# Fitting a minibinder to a Tamlana TonB-dependent receptor

This site poses a mixed chemical problem. It combines a helix rich in leucine and alanine with loops where greasy side chains lie among acids and exposed backbone groups. A binder has to cover the nonpolar patches without stranding the polar atoms between them.

The target is a TonB-dependent receptor from Tamlana, possibly just one domain of it: MKHFLIALSFVFTGTLFAQNSNTISGELFDAELENTPLAFAEVLIKETGEKTLTNAEGSFKLNATQNTDYTLVFSFAGYDNKEVSIKTASKGNKTLKVMLHAKTISFEDLAMALAKAENKTTTPNN

The starting binder is a 90-residue minibinder: SEEIREAKREEAEEEFLDEVRYLIDEFGLSKDYKLRSSLTPDGNVARWMAFIPLPDGQTLIIKAVLIFDPDDDNNPDLIIRFHLKDPDDN

The predicted pose of the binder on its target:
């Protein structure tokens, strides 16, 4: 008789409202070369440390919670980092379109940097 | 057609690699460099990148991008750009 009274204590109170996961998704492009996706760029959620890479289409997905503020950091070698602040909705996921600006150098600046790095004199090589 | 696009990509890749080799030979740069490439699933954008370490700790990045118009396989645009990355960047 007494064994039945002990089994009841697991009150089912903590799990009813945990179904609100969301996905942050988007696409990453080169600002200089319009419609050119940036594949294999890093996307970081600053608040959680979660990271992903963009795919061959420049697309990414990150796990998120609804109604939450996030700061995304987009990084790609040779490009300026970009931070995007978002707040996830209670309904419907936003699809982001993000552009990164390349740190492009002129050929003259390239030639100067290369000459300095190698300490090479000009060579007639045409 | 896909055959035309593949031929254009091969041609562009050869041009990109010729540029990489030219810069390495002309400026005595490291031959220990890394290559990355990507192609969009629709075949409209191909990208090549070379990462060449420099003696001062910077990285020279050579990027080539080949862009097809969805309606024209024969006249893609090839764009070559240069970037310098500091050792503390990314």
């Amino acid at each position: 008789m007494k064994h039945f009274l002990i089994a009841l204590s697991f009150v089912f109170t903590g799990t009813l409202f945990a179904q609100n996961s969301n996905t942050i998704s988007g696409e990453l492009f080169d600002a200089e070369l319009e419609n050119t996706p940036l594949a294999f760029a890093e996307v970081l959620i600053k608040e959680t440390g979660e990271k992903t890479l963009t795919n061959a289409e420049g697309s990414f997905k990150l796990n998120a919670t609804q109604n939450t503020d996030y700061t995304l950091v987009f990084s790609f070698a040779g490009y300026d980092n970009k931070e995007v602040s978002i707040k996830t909705a209670s309904k419907g996921n936003k699809t982001l379109k993000v552009m990164l600006h390349a740190k492009t150098i002129s050929f003259e600046d390239l030639a100067m940097a290369l000459a300095k790095a190698e300490n090479k004199t000009t060579t007639p090589n045409n | 057609s896909e055959e035309i696009r593949e031929a254009k990509r091969e041609e562009a890749e050869e041009e990109f690699l010729d540029e990489v080799r030219y810069l390495i030979d002309e400026f005595g740069l490291s031959k220990d460099y890394k290559l990355r490439s990507s192609l969009t699933p629709d075949g409209n954008v191909a990208r090549w990148m070379a990462f060449i370490p420099l003696p001062d700790g910077q990285t020279l990045i050579i990027k080539a991008v080949l862009i097809f118009d969805p309606d024209d396989d024969n006249n893609p645009d090839l764009i070559i750009r240069f970037h310098l990355k500091d050792p503390d960047d990314n």

All structures and binding outcomes here are computed, not measured. Each trial is compared with the baseline, the best design so far, and its edits are dropped unless noted. Edits come in pairs, so neither can be judged alone.

## Trial 1: Leu23Ile/Val45Tyr

Binder Leu23, in helix 1, grazes target Leu114, while Val45, in strand 2, rests on target Pro37. The edits are predicted to make the binder far less sticky. No reliable pose emerges, so crowding by the larger tyrosine is only a guess.

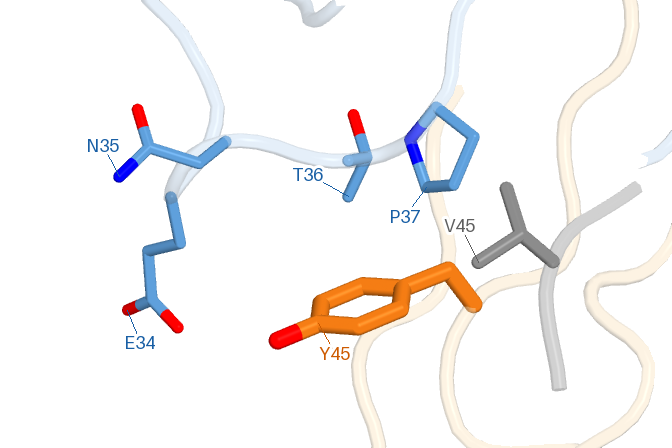
Val45Tyr near target Thr36 and Pro37, with the old side chain gray, the new one orange and target residues blue. The close-ups each come from a single predicted structure, whose polar contacts are dashed; the description keeps to bonds found in a majority of the models.

## Trial 2: Phe27Val/Leu84Ile

The binder's helical Phe27 covers target Ala111 and Leu114, and Leu84, in strand 4, meets target Ile105. This variant's predicted binding falls far below the baseline. Its placement is uncertain, but both replacements branch near the backbone and may lack the necessary reach.

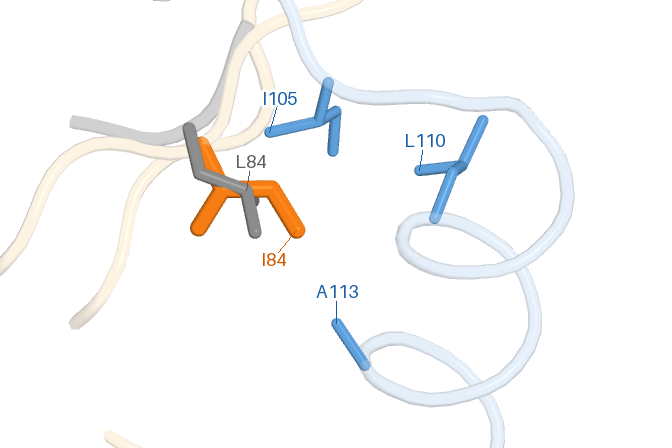
Leu84Ile laid onto the earlier design's pose, beside target Ile105, Leu110 and Ala113.

## Trial 3: Ala7Glu/Lys63Glu

Binder Ala7, in helix 1, has no steady target contact. Lys63, in strand 3, forms a salt bridge with target Asp30 and a hydrogen bond with target Tyr79. The edited binder is predicted to stick far better, and it becomes the baseline.

Glu7 stays off the interface. Glu63 keeps the hydrogen bond and also packs against Tyr79, despite the like charge of Asp30 nearby. Binder Arg47 gains a hydrogen bond to that tyrosine, while binder Ser38 and Phe51 pick up target Phe40 and Ala77, respectively. Glutamate may help organize the neighboring binder arginines, outweighing the repulsion.

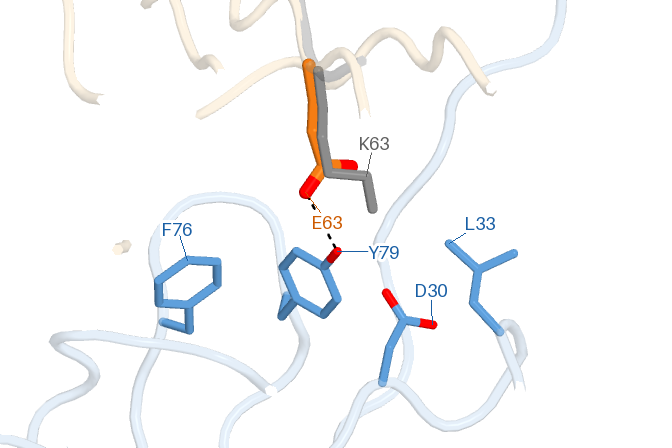
Lys63Glu among target Asp30, Leu33, Phe76 and Tyr79.

## Trial 4: Leu60Phe/Glu63Ala

In binder strand 3, Leu60 touches target Leu110 and Glu63 engages target Tyr79. The variant should bind less avidly than the baseline. Phe60 reaches both Leu110 and Leu114 on the target, but Ala63 holds nothing steadily. Losing the tyrosine contact may cost more than the added packing returns.

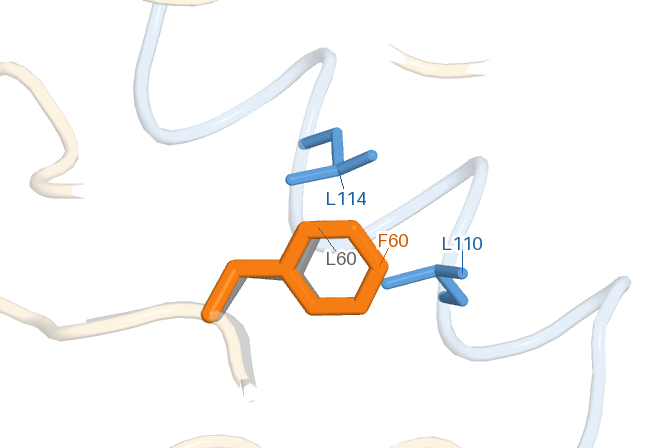
Leu60Phe against target Leu110 and Leu114.

## Trial 5: Phe82Val/Asn90Val

Binder Phe82, in strand 4, pairs its backbone with target Ile105 and packs against that residue and Leu110. The binder's terminal Asn90 hydrogen-bonds to target Ser75 and Asn81. Per the model, the edits probably lower affinity sharply. Val82 keeps the same partners with less surface, while Val90 merely leans on Ser75. Thinner packing and lost hydrogen bonds could both contribute.

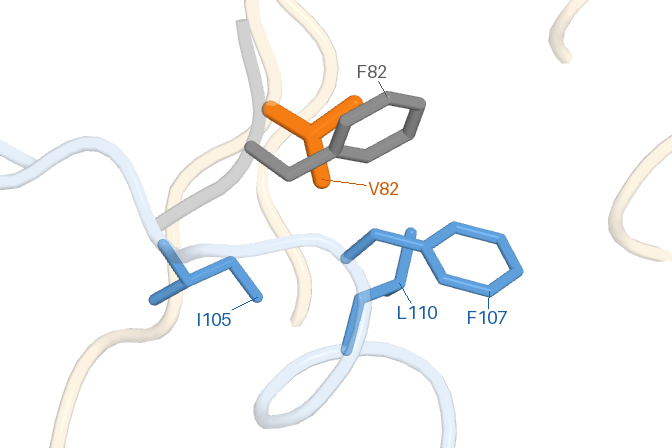
Phe82Val beside target Ile105, Phe107 and Leu110.

## Trial 6: Phe51Lys/Asn90Trp

Binder Phe51, in strand 2, covers target Ala77, and Asn90 bonds to target Ser75 and Asn81. The variant loses predicted affinity. Lys51 hardly reaches Ala77, and Trp90 settles there without asparagine's hydrogen bonds. Both losses are plausible causes.

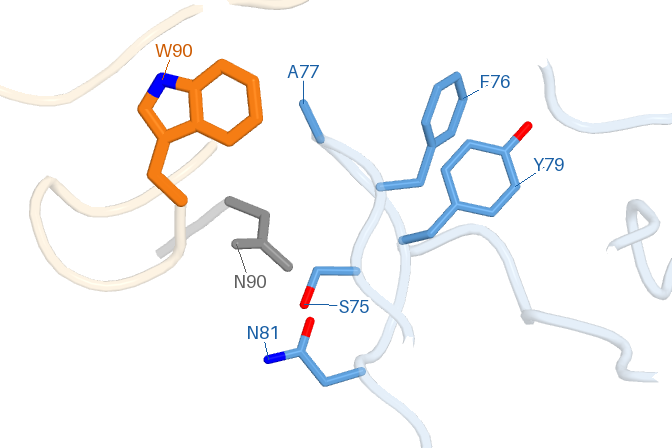
Asn90Trp near target Ser75, Ala77 and Asn81.

## Trial 7: Leu60Glu/Glu63Asp

Binder Leu60 lies against target Leu110, and Glu63 bonds to target Tyr79. These edits render the binder much less sticky in the model. Glu60 puts a charge against the leucine, where shedding water is probably costly. Asp63, one carbon shorter than glutamate, only brushes the tyrosine.

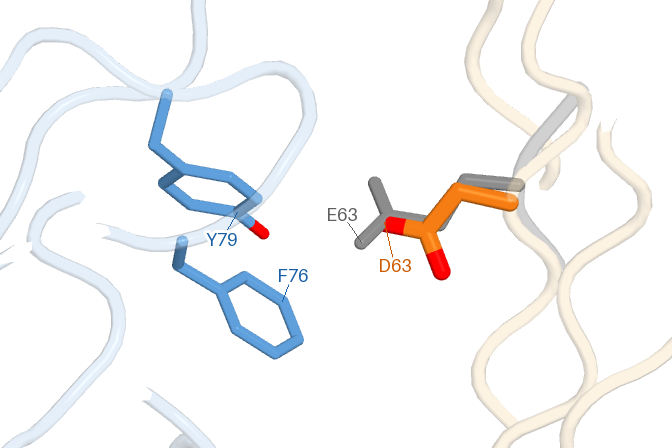
Glu63Asp near target Phe76 and Tyr79.

## Trial 8: Phe27Tyr/His83Phe

Binder Phe27 now contacts target Leu114 and Glu118, while His83, in strand 4, sits against target Gly78 and Thr104. The variant's computed binding underperforms the baseline. Tyr27 keeps its partners and Phe83 adds target Ala102 and Lys103, though binder Glu63 stops packing on target Tyr79. The contacts offer no clear explanation.

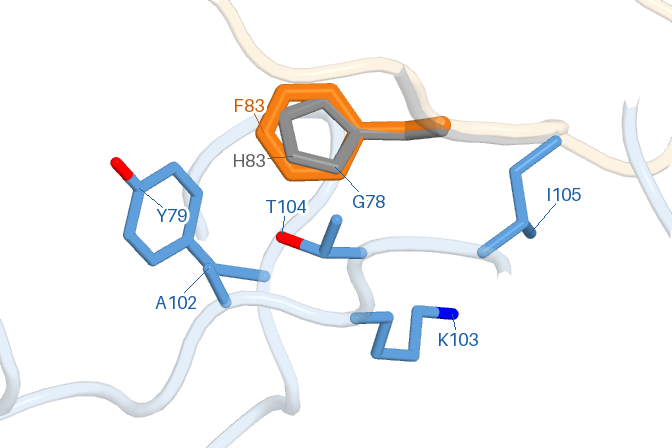
His83Phe among target Gly78, Ala102, Lys103 and Thr104.

## Trial 9: Pro41Ile/Glu63Arg

The binder's loop residue Pro41 touches target Ala56 and Glu57, and Glu63 holds target Tyr79. The edited binder is expected to stick far worse. Ile41 gains a backbone hydrogen bond to Glu57 but leaves Ala56. Arg63 still packs on Tyr79 but hydrogen-bonds to the backbone of target Lys103 instead, and binder Arg81 loses its salt bridge to target Asp30. Added positive charge may unsettle this polar cluster.

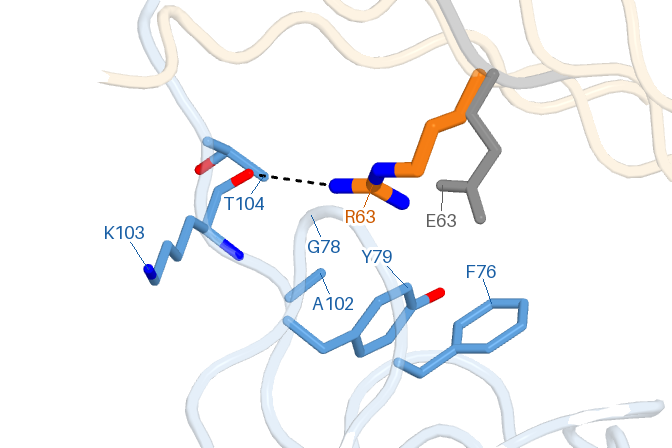
Glu63Arg near target Tyr79 and Lys103.

## Trial 10: Ile61Ser/Leu84Gly

Binder Ile61, in strand 3, rests on target Ala77, and Leu84 contacts target Ile105 and Ala113. This binder should hold on less avidly than the baseline. Ser61 just skims target Gly78, and Gly84 scarcely meets Ile105. Both edits remove nonpolar bulk, probably leaving gaps.

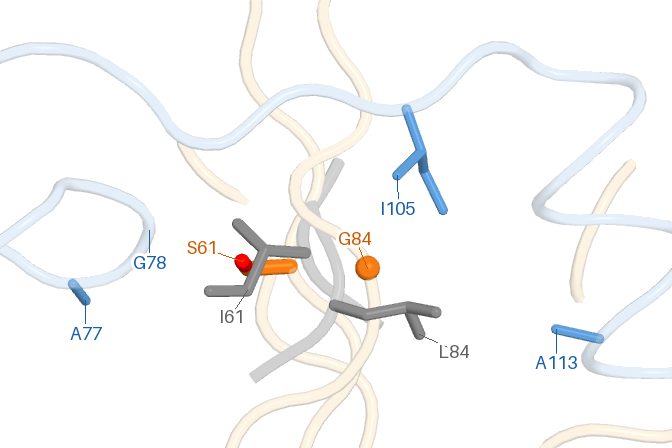
Leu84Gly and Ile61Ser with target Ala77, Gly78, Ile105 and Ala113.

## Trial 11: Arg81His/His83Tyr

Binder Arg81, in strand 4, forms salt bridges with target Asp30 and Glu32, bonds to target Tyr79 and packs on target Leu33 and Thr104. Binder His83 touches target Gly78 and Thr104. The model suggests a steep drop in affinity and finds no dependable pose. Histidine, shorter and mostly neutral, is unlikely to replace arginine's network, though the tyrosine may also be responsible.

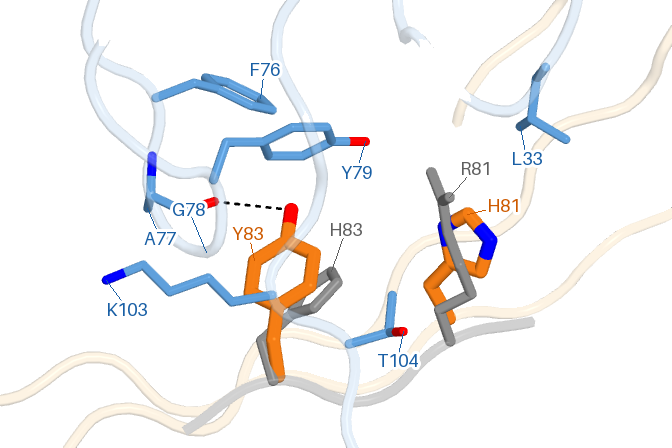
His83Tyr and Arg81His near target Leu33, Gly78, Tyr79 and Thr104.

## Trial 12: Arg47Leu/Val65Ala

Binder Arg47, in strand 2, hydrogen-bonds to the target's Pro37 backbone and Tyr79, and lies against its Phe76. Val65, in binder strand 3, touches target Leu33. The variant loses a great deal of predicted affinity and cannot be placed with confidence. Leucine's side chain cannot make those hydrogen bonds, and alanine presumably covers less of Leu33.

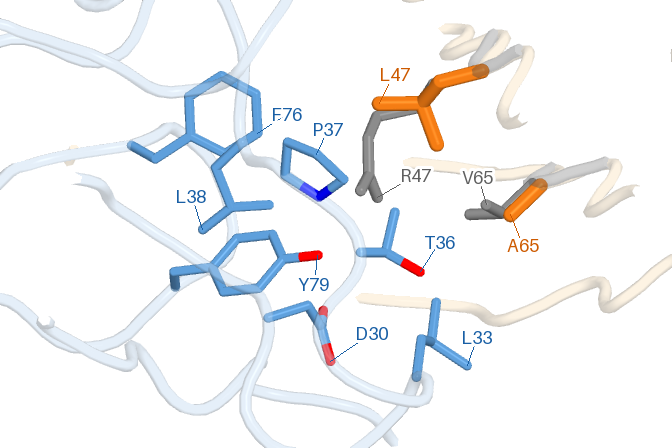
Arg47Leu and Val65Ala around target Leu33, Pro37, Phe76 and Tyr79.

## Trial 13: Ile67Phe/Phe82Leu

Binder Ile67, in strand 3, contacts target Leu33, and Phe82 spans target Ile105 and Leu110. The pair makes the binder less sticky in the prediction. Phe67 adds target Thr36, but binder Ile79 loses Leu33. Leu82 keeps the backbone pairing yet misses Leu110. As with valine earlier, a smaller residue at 82 may underfill the space.

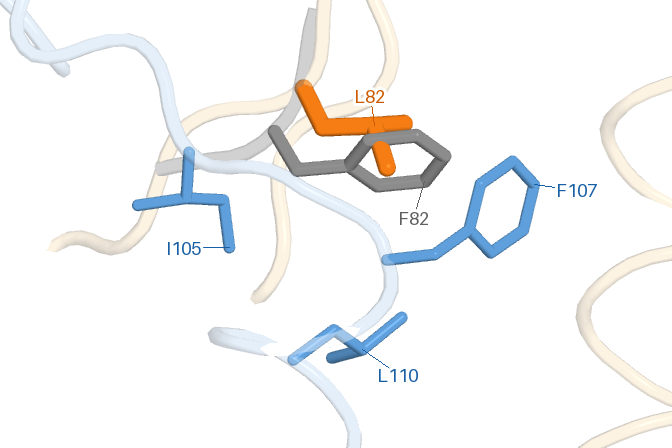
Phe82Leu beside target Ile105, Phe107 and Leu110.

## Trial 14: Phe27Ser/Thr40Val

Binder Phe27 lies on target Leu114 and Glu118, and the loop residue Thr40 meets target Pro37. Modelled binding trails the baseline by a wide margin. Ser27 keeps the same neighbors but offers little nonpolar surface. Val40 moves to target Ala56, and binder Pro41 loses its contacts, suggesting a displaced loop.

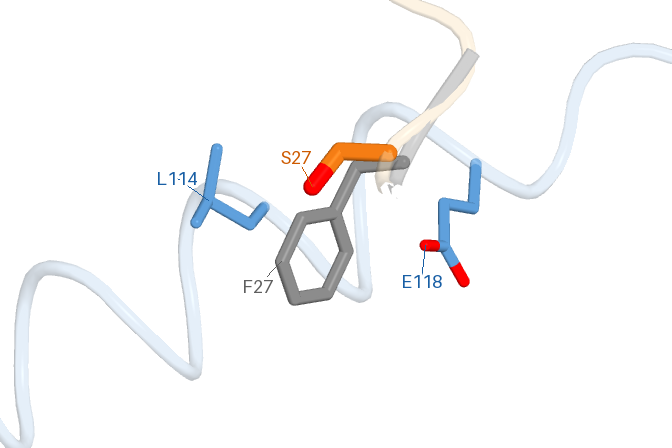
Phe27Ser facing target Leu114 and Glu118.

## Trial 15: Glu19Thr/Val65Ile

Binder Glu19, in helix 1, has no lasting target contact, while Val65 touches target Leu33. The binder bearing these edits is predicted to stick better, and it becomes the baseline.

Thr19 also makes no steady contact. Ile65 stays on Leu33, where its extra carbon may tighten the fit. Binder His83 gains a hydrogen bond to the target's Gly78 backbone, and Glu63 is no longer close to target Asp30. Removing an acid at 19 could also help near this acidic site.

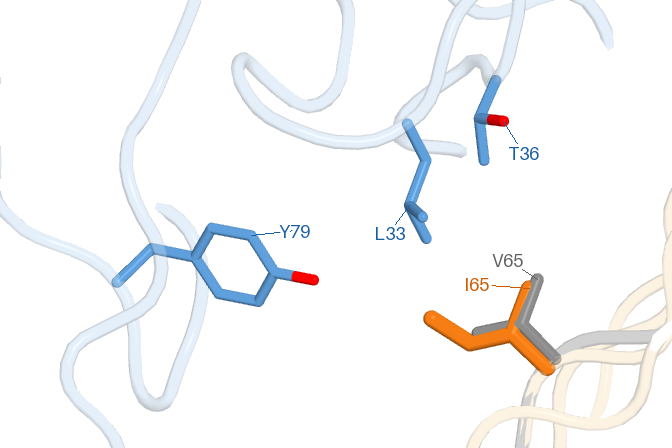
Val65Ile near target Leu33, Thr36 and Tyr79.

## Trial 16: Phe51Leu/Ile67Val

Binder Phe51 covers target Ala77, and Ile67 meets target Leu33. The variant should bind less avidly than the baseline. Leu51 has no stable partner, and Val67 leaves Leu33, only glancing off target Thr36. Both side chains seem too small to preserve the packing.

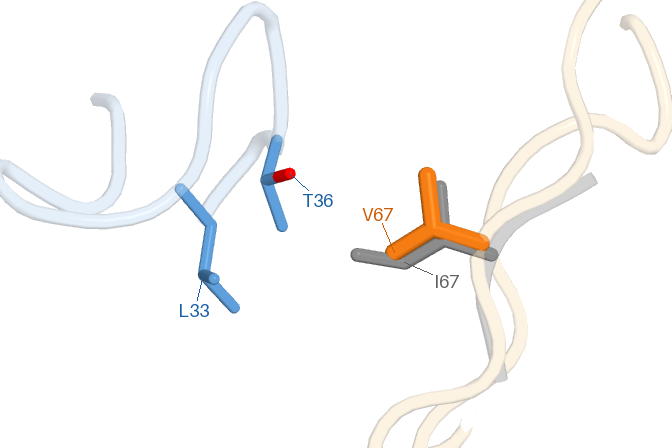
Ile67Val near target Leu33 and Thr36.

## Trial 17: Thr40Ser/His83Tyr

Binder Thr40 rests on target Pro37. His83 now hydrogen-bonds to the backbone of target Gly78 and Lys103 and packs against target Gly78 and Tyr79. Per the model, affinity probably falls sharply, and no trustworthy pose remains. Serine lacks threonine's methyl group, and tyrosine may be too large for a spot lined with backbone.

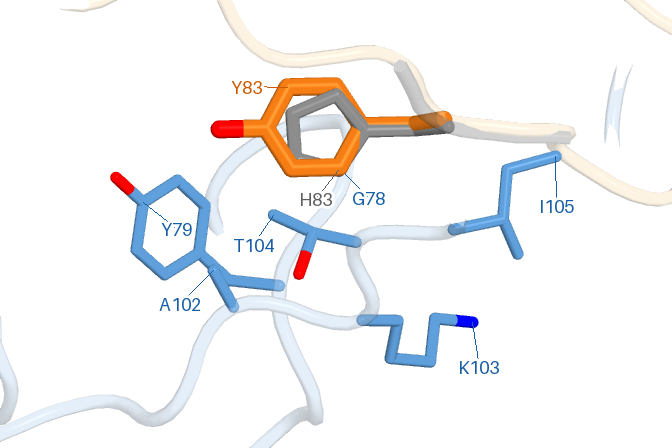
His83Tyr among target Gly78, Tyr79, Lys103 and Thr104.

## What this target wants from a binder

The best design comes from trial 15 and carries Ala7Glu/Glu19Thr/Lys63Glu/Val65Ile. It is predicted to bind far better than the start, with a confidently modelled interface.

Its sequence is: SEEIREEKREEAEEEFLDTVRYLIDEFGLSKDYKLRSSLTPDGNVARWMAFIPLPDGQTLIIEAILIFDPDDDNNPDLIIRFHLKDPDDN

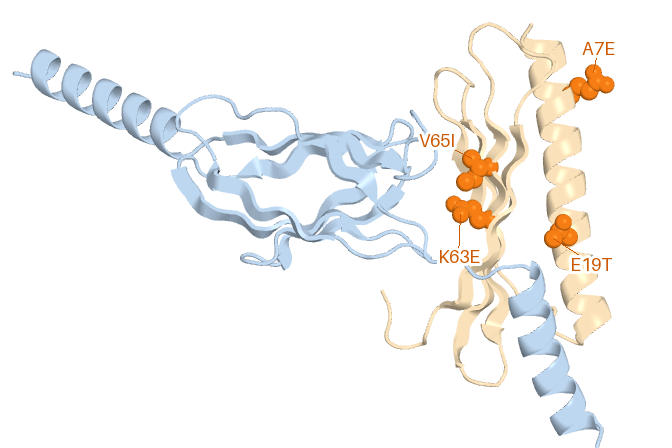
The final complex, with the target pale blue, the binder pale orange and side chains that differ from the start as orange spheres.

Along the target's helix and adjoining Ile105, the predictions favor substantial nonpolar side chains: binder Phe27, Leu60, Phe82 and Leu84, with the backbone of Phe82 paired to Ile105. Over the loops, they favor binder Ile65 and Ile67 on target Leu33, Phe51 and Ile61 on target Ala77, and Thr40 on target Pro37.

At the polar center, they favor binder Arg47, Glu63 and Arg81 all hydrogen-bonding to target Tyr79, with Arg81 also bridging target Asp30 and Glu32. Histidine at binder position 83 suits the nearby backbone.

With the caution that every edit had a partner, the predictions argue against shrinking the nonpolar anchors, putting charge on greasy patches, replacing either arginine or placing a larger ring at 83. At 63, glutamate is favored over shorter or positive residues, even though lysine offers an obvious salt bridge.